# Fitting a two-helix minibinder to the surface of TadA

The surface covered by this binder lay across two helices of the target, one near each end of its chain, and ran onto the C-terminal tail. It offered small hydrophobic patches bordered by glutamates and lysines. The target was TadA from Armatimonas, the deaminase that converts adenosine 34 of an arginine tRNA to inosine.

Target sequence: MQTDAEHLLELIAFTKPYETPFGARIVDSATGTVLLQVVNQVAENNDPTAHAELLAVRLACQQRQSPSLAGFTLYSTCEPCPMCMGSLLWAELDRVVFGATIADAARHYAQIYIPAQEVAQRSDFQTIVEGPLLQAECYTLFPKP

The starting design, a 68-residue minibinder: DRDAKIKRLDEELERLYRTLDDLLDEYAEAMRDDSEEARKRRRRLLRQIRVITRRIMQVMEAREEAAN

Predicted starting complex, target first:
Amino acid sequence: MQTDAEHLLELIAFTKPYETPFGARIVDSATGTVLLQVVNQVAENNDPTAHAELLAVRLACQQRQSPSLAGFTLYSTCEPCPMCMGSLLWAELDRVVFGATIADAARHYAQIYIPAQEVAQRSDFQTIVEGPLLQAECYTLFPKP
Amino acid sequence: DRDAKIKRLDEELERLYRTLDDLLDEYAEAMRDDSEEARKRRRRLLRQIRVITRRIMQVMEAREEAAN
Repeated sequence: MQTDAEHLLELIAFTKPYETPFGARIVDSATGTVLLQVVNQVAENNDPTAHAELLAVRLACQQRQSPSLAGFTLYSTCEPCPMCMGSLLWAELDRVVFGATIADAARHYAQIYIPAQEVAQRSDFQTIVEGPLLQAECYTLFPKP
Repeated sequence: DRDAKIKRLDEELERLYRTLDDLLDEYAEAMRDDSEEARKRRRRLLRQIRVITRRIMQVMEAREEAAN
């Protein structure tokens, strides 16, 4: 079974050819089987909510025909914003593992400065938030200096 | 002088990013195969990617310091 670092590195490689640093992958927590992965599509869809994490949740729930992702782990190249973290909590994910931080992303893009862990802690859900992992590697997806 | 140092650091950073891009392309190719050989190659590539990334971060830090 692949490690968290291997999943995240594979997500980096998947995300790299797109013109966005933001990718997300959903994995069965018990087997390590990849359910799906996507990138941010805000510009493509003219949809300000089409962040990689939220799209991943939406598509995964549709594919599974269930509003629940209990038993699954989400990997994100970047710490989920409060909107996305809320969607991950409503989906009941087991774990969320992220690479770069909101502070990293803020060097390049507007951000909402509420940590994903704080959102999770202020909820009734048991979702575990872990990160940063491979922070520097995920950060290389952001625009070069 | 400061400008020359920053230029050298930018040239080094460009070379390092090209190496990283090549390694990520190789990793993506190795992902297309579940063989034991491909898994071993992916593990070797992961180690190389981490080394190059640490160097990139060091060069970025040095550049930021030189600019101040």

Every verdict on binding here came from a prediction, and the structures too were computed rather than measured. Each round edited the best design so far, called the reference, and was compared with it.

At the start, the binder's first helix laid Tyr17, Leu20, Leu24, Tyr27 and Met31 along the site, while its Asp21 and Asp25 paired with target lysines. The second helix added a row of contacts from binder Leu46 to Met60.

## Where the binder's two helices met the target

Round 1 tried Y17Q+R43Y+I49V, which ranked far lower than the starting design. Binder Tyr17 had rested against target Thr140 and Lys144, binder Ile49 had touched target Leu9, and binder Arg43 had only grazed target Glu6. The variant could not be placed reliably. Shrinking two packing side chains may have cost buried surface, though the three edits were not separated.

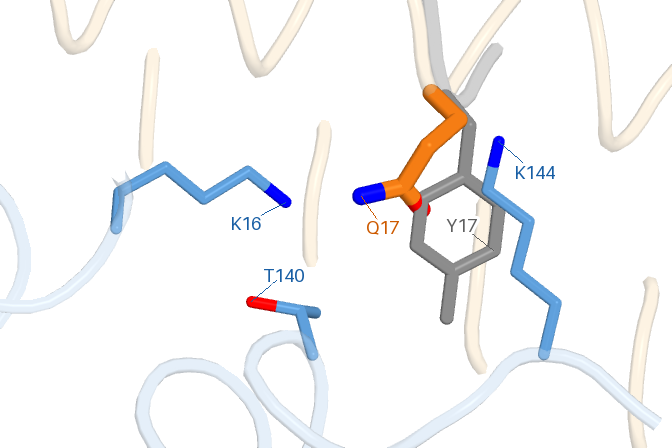
Y17Q near target Lys16, Thr140 and Lys144, with the old side chain in gray, the new one in orange and target residues in blue. Only one of the repeated predictions is pictured each time, with dashes for its possible hydrogen bonds; the text goes by what most predictions agree on, which may be fewer bonds.

In round 2, L13Y+I49F+T53R was strongly disfavored by the calculation. Binder Leu13, Ile49 and Thr53 had met target Pro145, Leu9 and the Ala136–Glu137 pair, respectively. Every replacement was larger, so crowding is plausible, but no dependable complex emerged to show it.

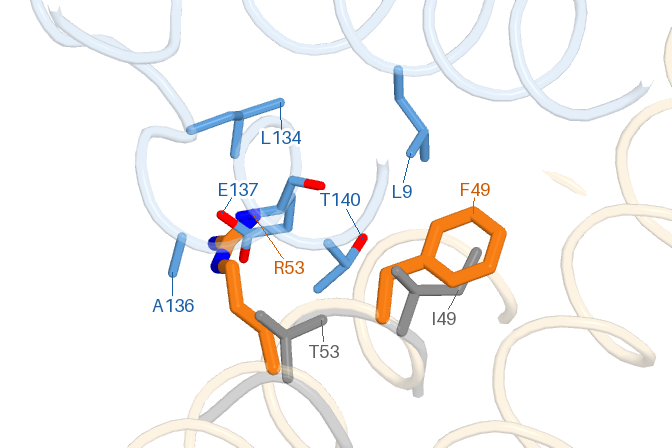
T53R and I49F laid onto the reference pose, near target Leu9, Leu134, Ala136, Glu137 and Thr140.

Round 3 made the single edit R50S and underperformed in silico. Binder Arg50 had leaned on target Leu134 and formed a salt bridge with target Glu137. Serine is short and uncharged, so it probably did neither job, although the variant's placement was uncertain.

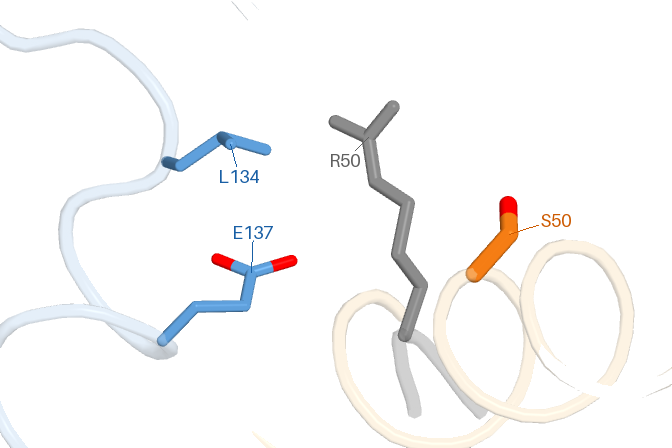
R50S beside target Leu134 and Glu137.

L24V+D25S+L46F, in round 4, ranked lower. Binder Leu24 had nestled against target Ile12 and Lys16, binder Asp25 had paired with that lysine, and binder Leu46 had covered target Leu9. With no trustworthy new pose, the lost charge and the altered hydrophobic shapes all remained possible causes.

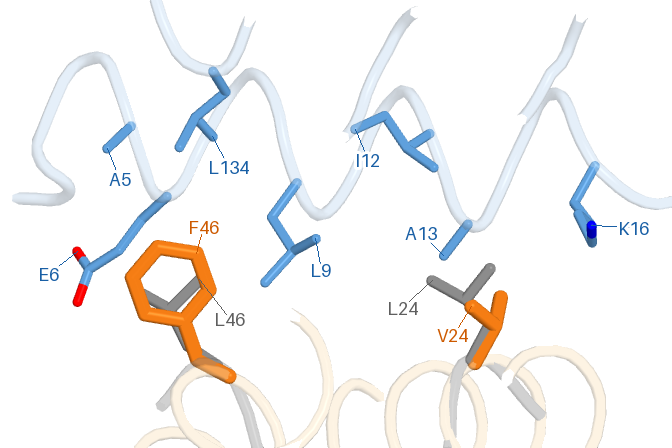
L24V and L46F among target Ala5, Glu6, Leu9, Ile12, Ala13, Lys16 and Leu134.

Round 5 tested R50Y, which the calculation disfavored. No clear binding mode was predicted. Tyrosine offers plenty of packing surface but, like serine, cannot form a salt bridge with target Glu137. Together, the two edits suggested that the charge of binder Arg50 mattered in the starting design.

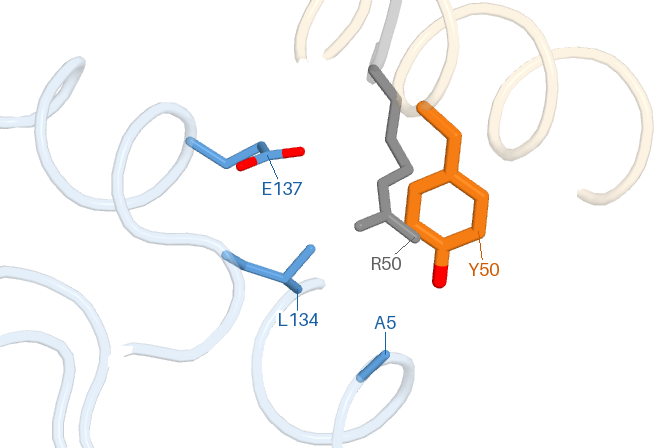
R50Y with target Ala5, Leu134 and Glu137.

## The target's tail and the two lysines

Round 6 introduced M60Q, which ranked far higher and became the reference. Binder Met60 had touched target Pro145, whereas glutamine made no lasting contact, and the binder shifted. Its Tyr17 gained target Ala136 and Tyr139, and its Leu20 also reached Ala136. In exchange, binder Tyr17 left target Lys144, binder Leu24 left target Lys16, and binder Tyr27 left target Glu10.

Replacing a greasy side chain with one comfortable in water may have freed the binder to settle against the target's C-terminal helix. On that reading, the predicted benefit arose away from the edited residue.

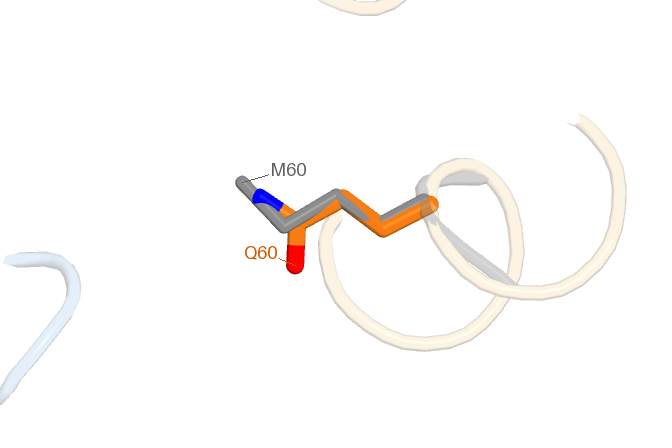
M60Q, with the old binder laid onto the new pose and no target residue close enough to draw.

In round 7, D25Y underperformed the new reference by a wide margin in silico. Binder Asp25 had formed a salt bridge with target Lys16, and the variant had no convincing position on the target. Because the edit stood alone, it pointed to a need for negative charge, a compact side chain, or both.

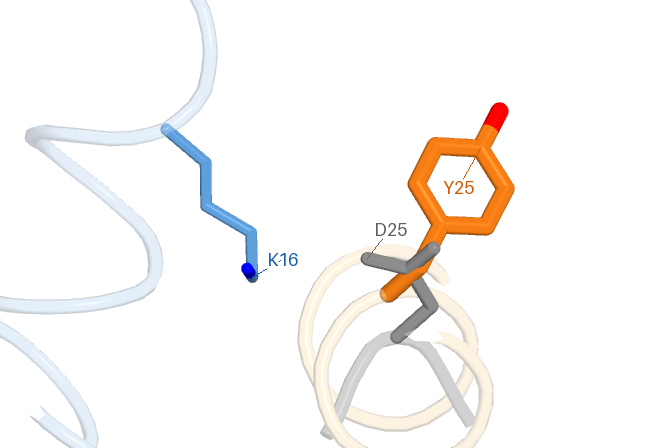
D25Y next to target Lys16.

Round 8 combined E14D+D21H+I49A and was heavily disfavored by the calculation. In the reference, binder Glu14 touched target Pro145 and binder Ile49 lay against target Glu137. Binder Asp21 bridged target Lys16 and Lys144, made a backbone hydrogen bond with the former and touched target Thr140. Histidine, usually neutral, would be a poor substitute between two lysines, but the pose was unresolved and the other edits may have shared the blame.

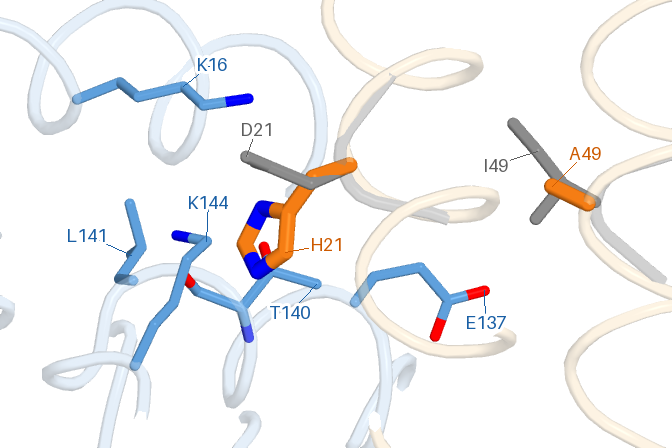
D21H and I49A laid onto the reference pose, near target Lys16, Glu137, Thr140, Leu141 and Lys144.

## The target's N-terminal helix and the middle of the site

Round 9 brought M31L+L46Y+R54A, which outperformed the reference in silico, and all three edits were carried forward. Binder Leu31 kept methionine's contact with target Glu10. Binder Tyr46 packed against target Leu9, which the leucine had by then only brushed, and binder Ala28 gained target Ala13. Binder position 54 held no stable contact before or after. Closer packing along the target's N-terminal helix could explain the gain, though no single edit could be credited.

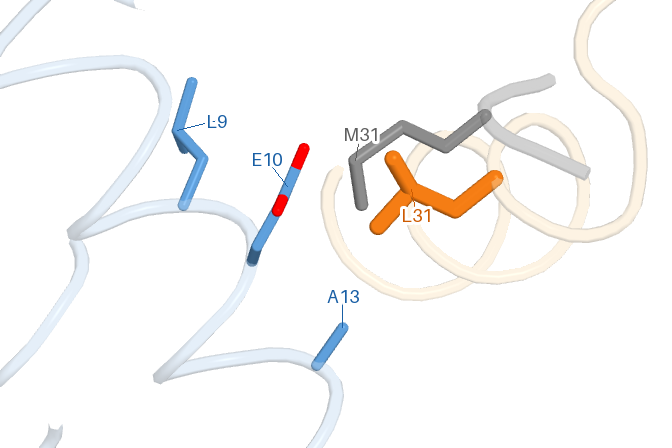
M31L alongside target Leu9, Glu10 and Ala13.

L20I, the only edit in round 10, ranked far lower. Binder Leu20 had sat against target Ala136, Glu137 and Thr140, and isoleucine held none of them steadily. Binder Leu24 traded target Thr140 for Ile12, binder Ala28 lost target Ala13, and binder Arg50 picked up target Leu134. Isoleucine has the same atoms as leucine but branches nearer the backbone, so this spot appeared to select for shape as well as hydrophobicity.

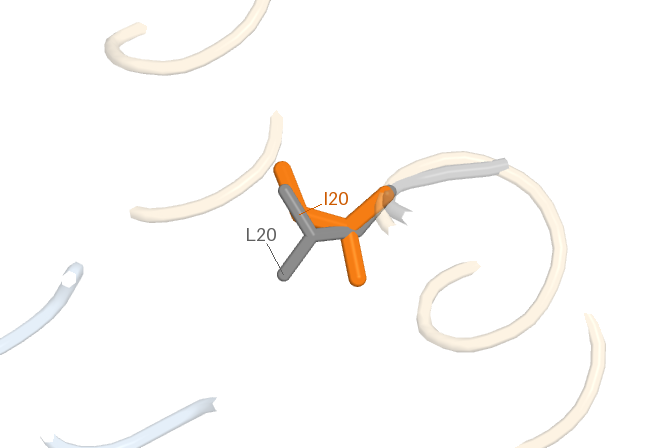
L20I, with the old binder laid onto the new pose and no target residue near enough to show.

Round 11 tried Y27V+A28Q+Y46R, and the calculation strongly disfavored it. Binder Tyr27 and Tyr46 had both contacted target Leu9, while binder Ala28 faced target Ala13. The edits removed two rings and lengthened a side chain at a close approach. Either change could have disturbed the fit, but there was no reliable structure to decide between them.

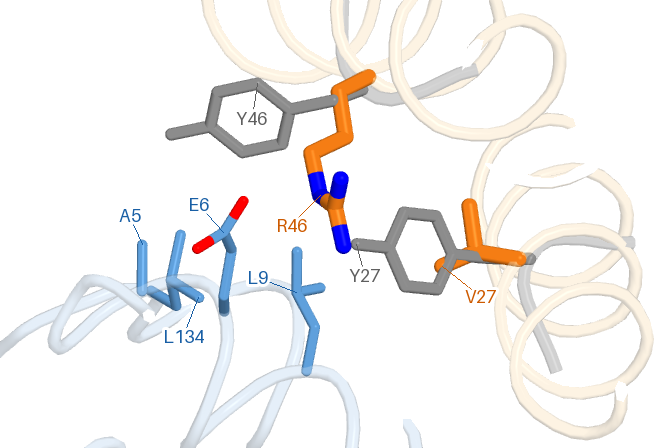
Y46R and Y27V laid onto the reference pose, near target Ala5, Glu6, Leu9 and Leu134.

Round 12 took Y46R alone, which ranked higher and became the reference. Binder Arg46 still packed against target Leu9 and added a salt bridge to target Glu6. Arginine likely suited this edge because its carbon chain could cover the leucine while its charged tip reached the glutamate. The previous round's drop therefore seemed to involve Y27V, A28Q or both.

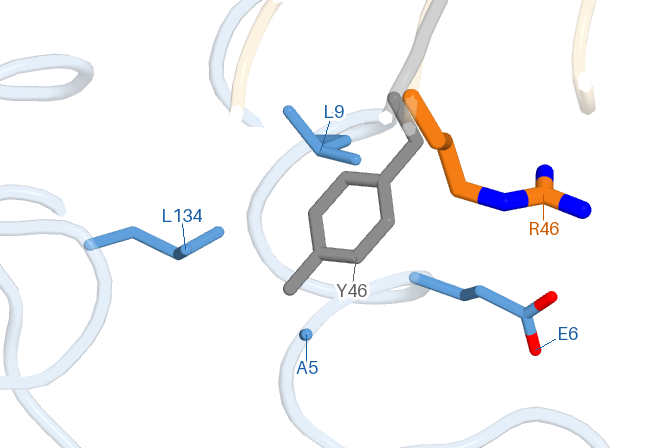
Y46R with target Ala5, Glu6, Leu9 and Leu134.

## Along the binder's first helix

In round 13, D21L+L24Y+D25E underperformed severely in silico. Binder Asp21 had paired with target Lys16 and Lys144, and binder Asp25 with that same Lys16. Binder Leu24 had spanned both target helices, touching Ile12, Lys16, Glu137 and Thr140. The variant found no credible pose, perhaps because it lost one charge, moved another and put a large ring in the center.

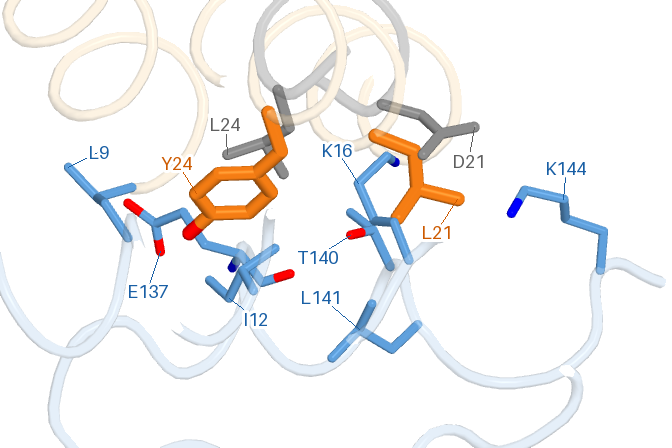
L24Y and D21L laid onto the reference pose, near target Leu9, Ile12, Lys16, Glu137, Thr140, Leu141 and Lys144.

Round 14 made Y17F, which ranked about level with the reference and was not kept. Binder Phe17 retained target Ala136 and Tyr139 but lost tyrosine's contact with target Thr140. The ring apparently did most of the work, with little owed to the hydroxyl.

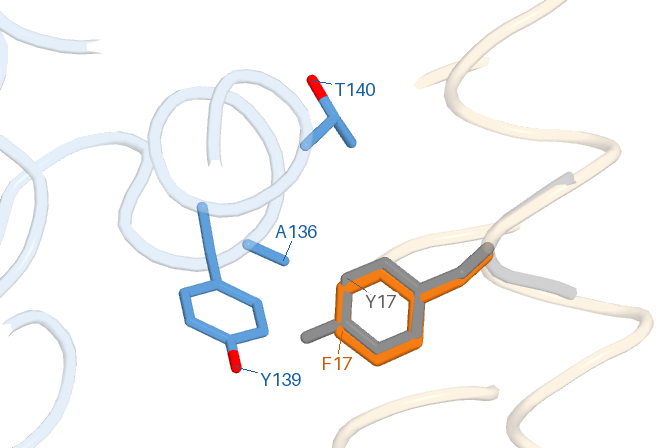
Y17F against target Ala136, Tyr139 and Thr140.

With R8A in round 15, the ranking was essentially unchanged, and the reference stood. Neither arginine nor alanine at binder position 8 engaged the target consistently, as fits a neutral result.

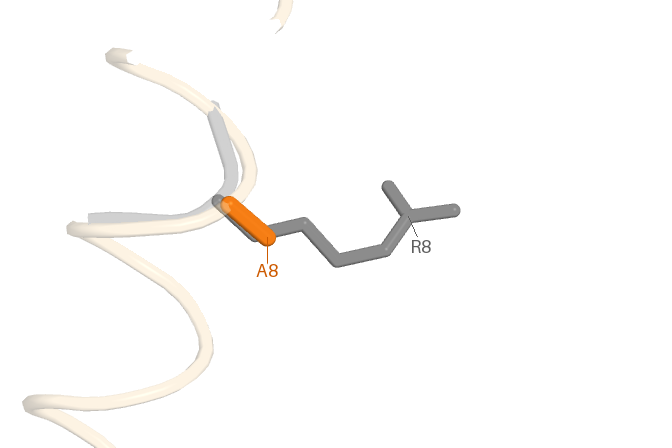
R8A, with no target residue close enough to draw.

Round 16 tested L20Y+L24Y+L31R, which ranked far lower. Binder Leu20 and Leu24 had shared target Glu137 and Thr140 in the middle of the site, and binder Leu31 had rested on target Glu10. Arginine might have paired with Glu10, but two tyrosines probably overfilled the center. The modelled placement was too uncertain to confirm either idea.

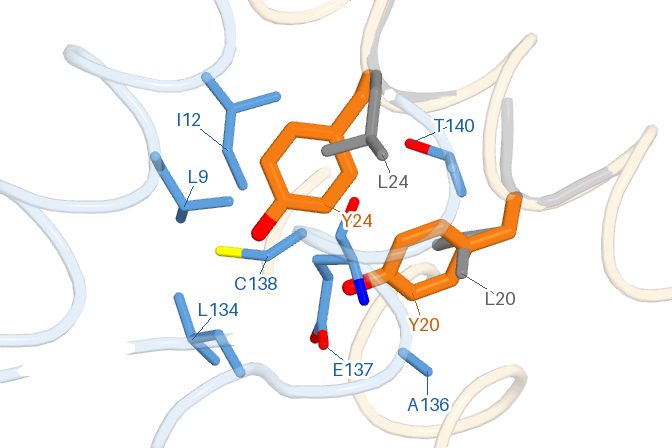
L24Y and L20Y laid onto the reference pose, near target Leu9, Ile12, Leu134, Ala136, Glu137, Cys138 and Thr140.

## The whole interface

The best design was the one from round 12, carrying M31L+L46R+R54A+M60Q relative to the start. It ranked far higher than the starting design, and its interface was predicted with confidence.

Its sequence: DRDAKIKRLDEELERLYRTLDDLLDEYAEALRDDSEEARKRRRRLRRQIRVITARIMQVQEAREEAAN

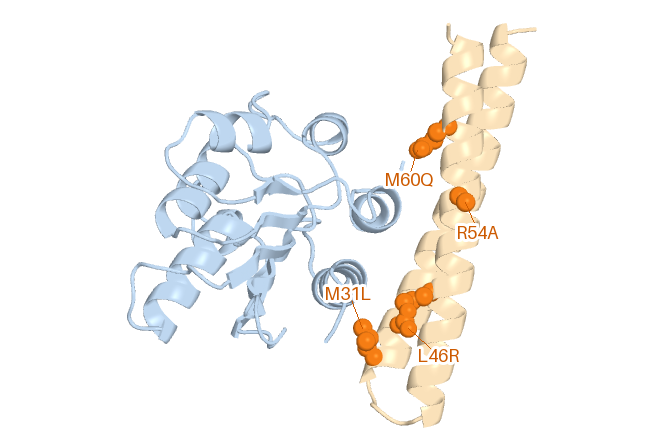
The final complex, with the target in pale blue, the binder in pale orange and side chains that differ from the start as orange spheres.

The predictions favored a leucine center with charged edges. Binder Leu20 lay on target Ala136, Glu137 and Thr140, while binder Leu24 reached both target helices. Beside them, binder Asp21 paired with target Lys16 and Lys144, and binder Asp25 with target Lys16. An aromatic ring at binder position 17, either tyrosine or phenylalanine, covered target Ala136 and Tyr139.

Along the target's N-terminal helix, the favored design set binder Tyr27, Ala28 and Leu31 against target Leu9, Ala13 and Glu10, respectively. On the binder's second helix, Ile49 and Thr53 rested on target Glu137. The calculation preferred arginine to tyrosine at binder position 46, where it combined packing with a salt bridge, and glutamine to methionine at position 60.

The clearest edits to avoid, according to the predictions, were isoleucine at binder position 20, tyrosine at 25 and, at least in the starting pose, serine or tyrosine in place of Arg50. Enlarging the binder's central leucines, replacing its Asp21, or changing its Tyr27 and Ala28 was also disfavored, although that evidence came only from combined edits.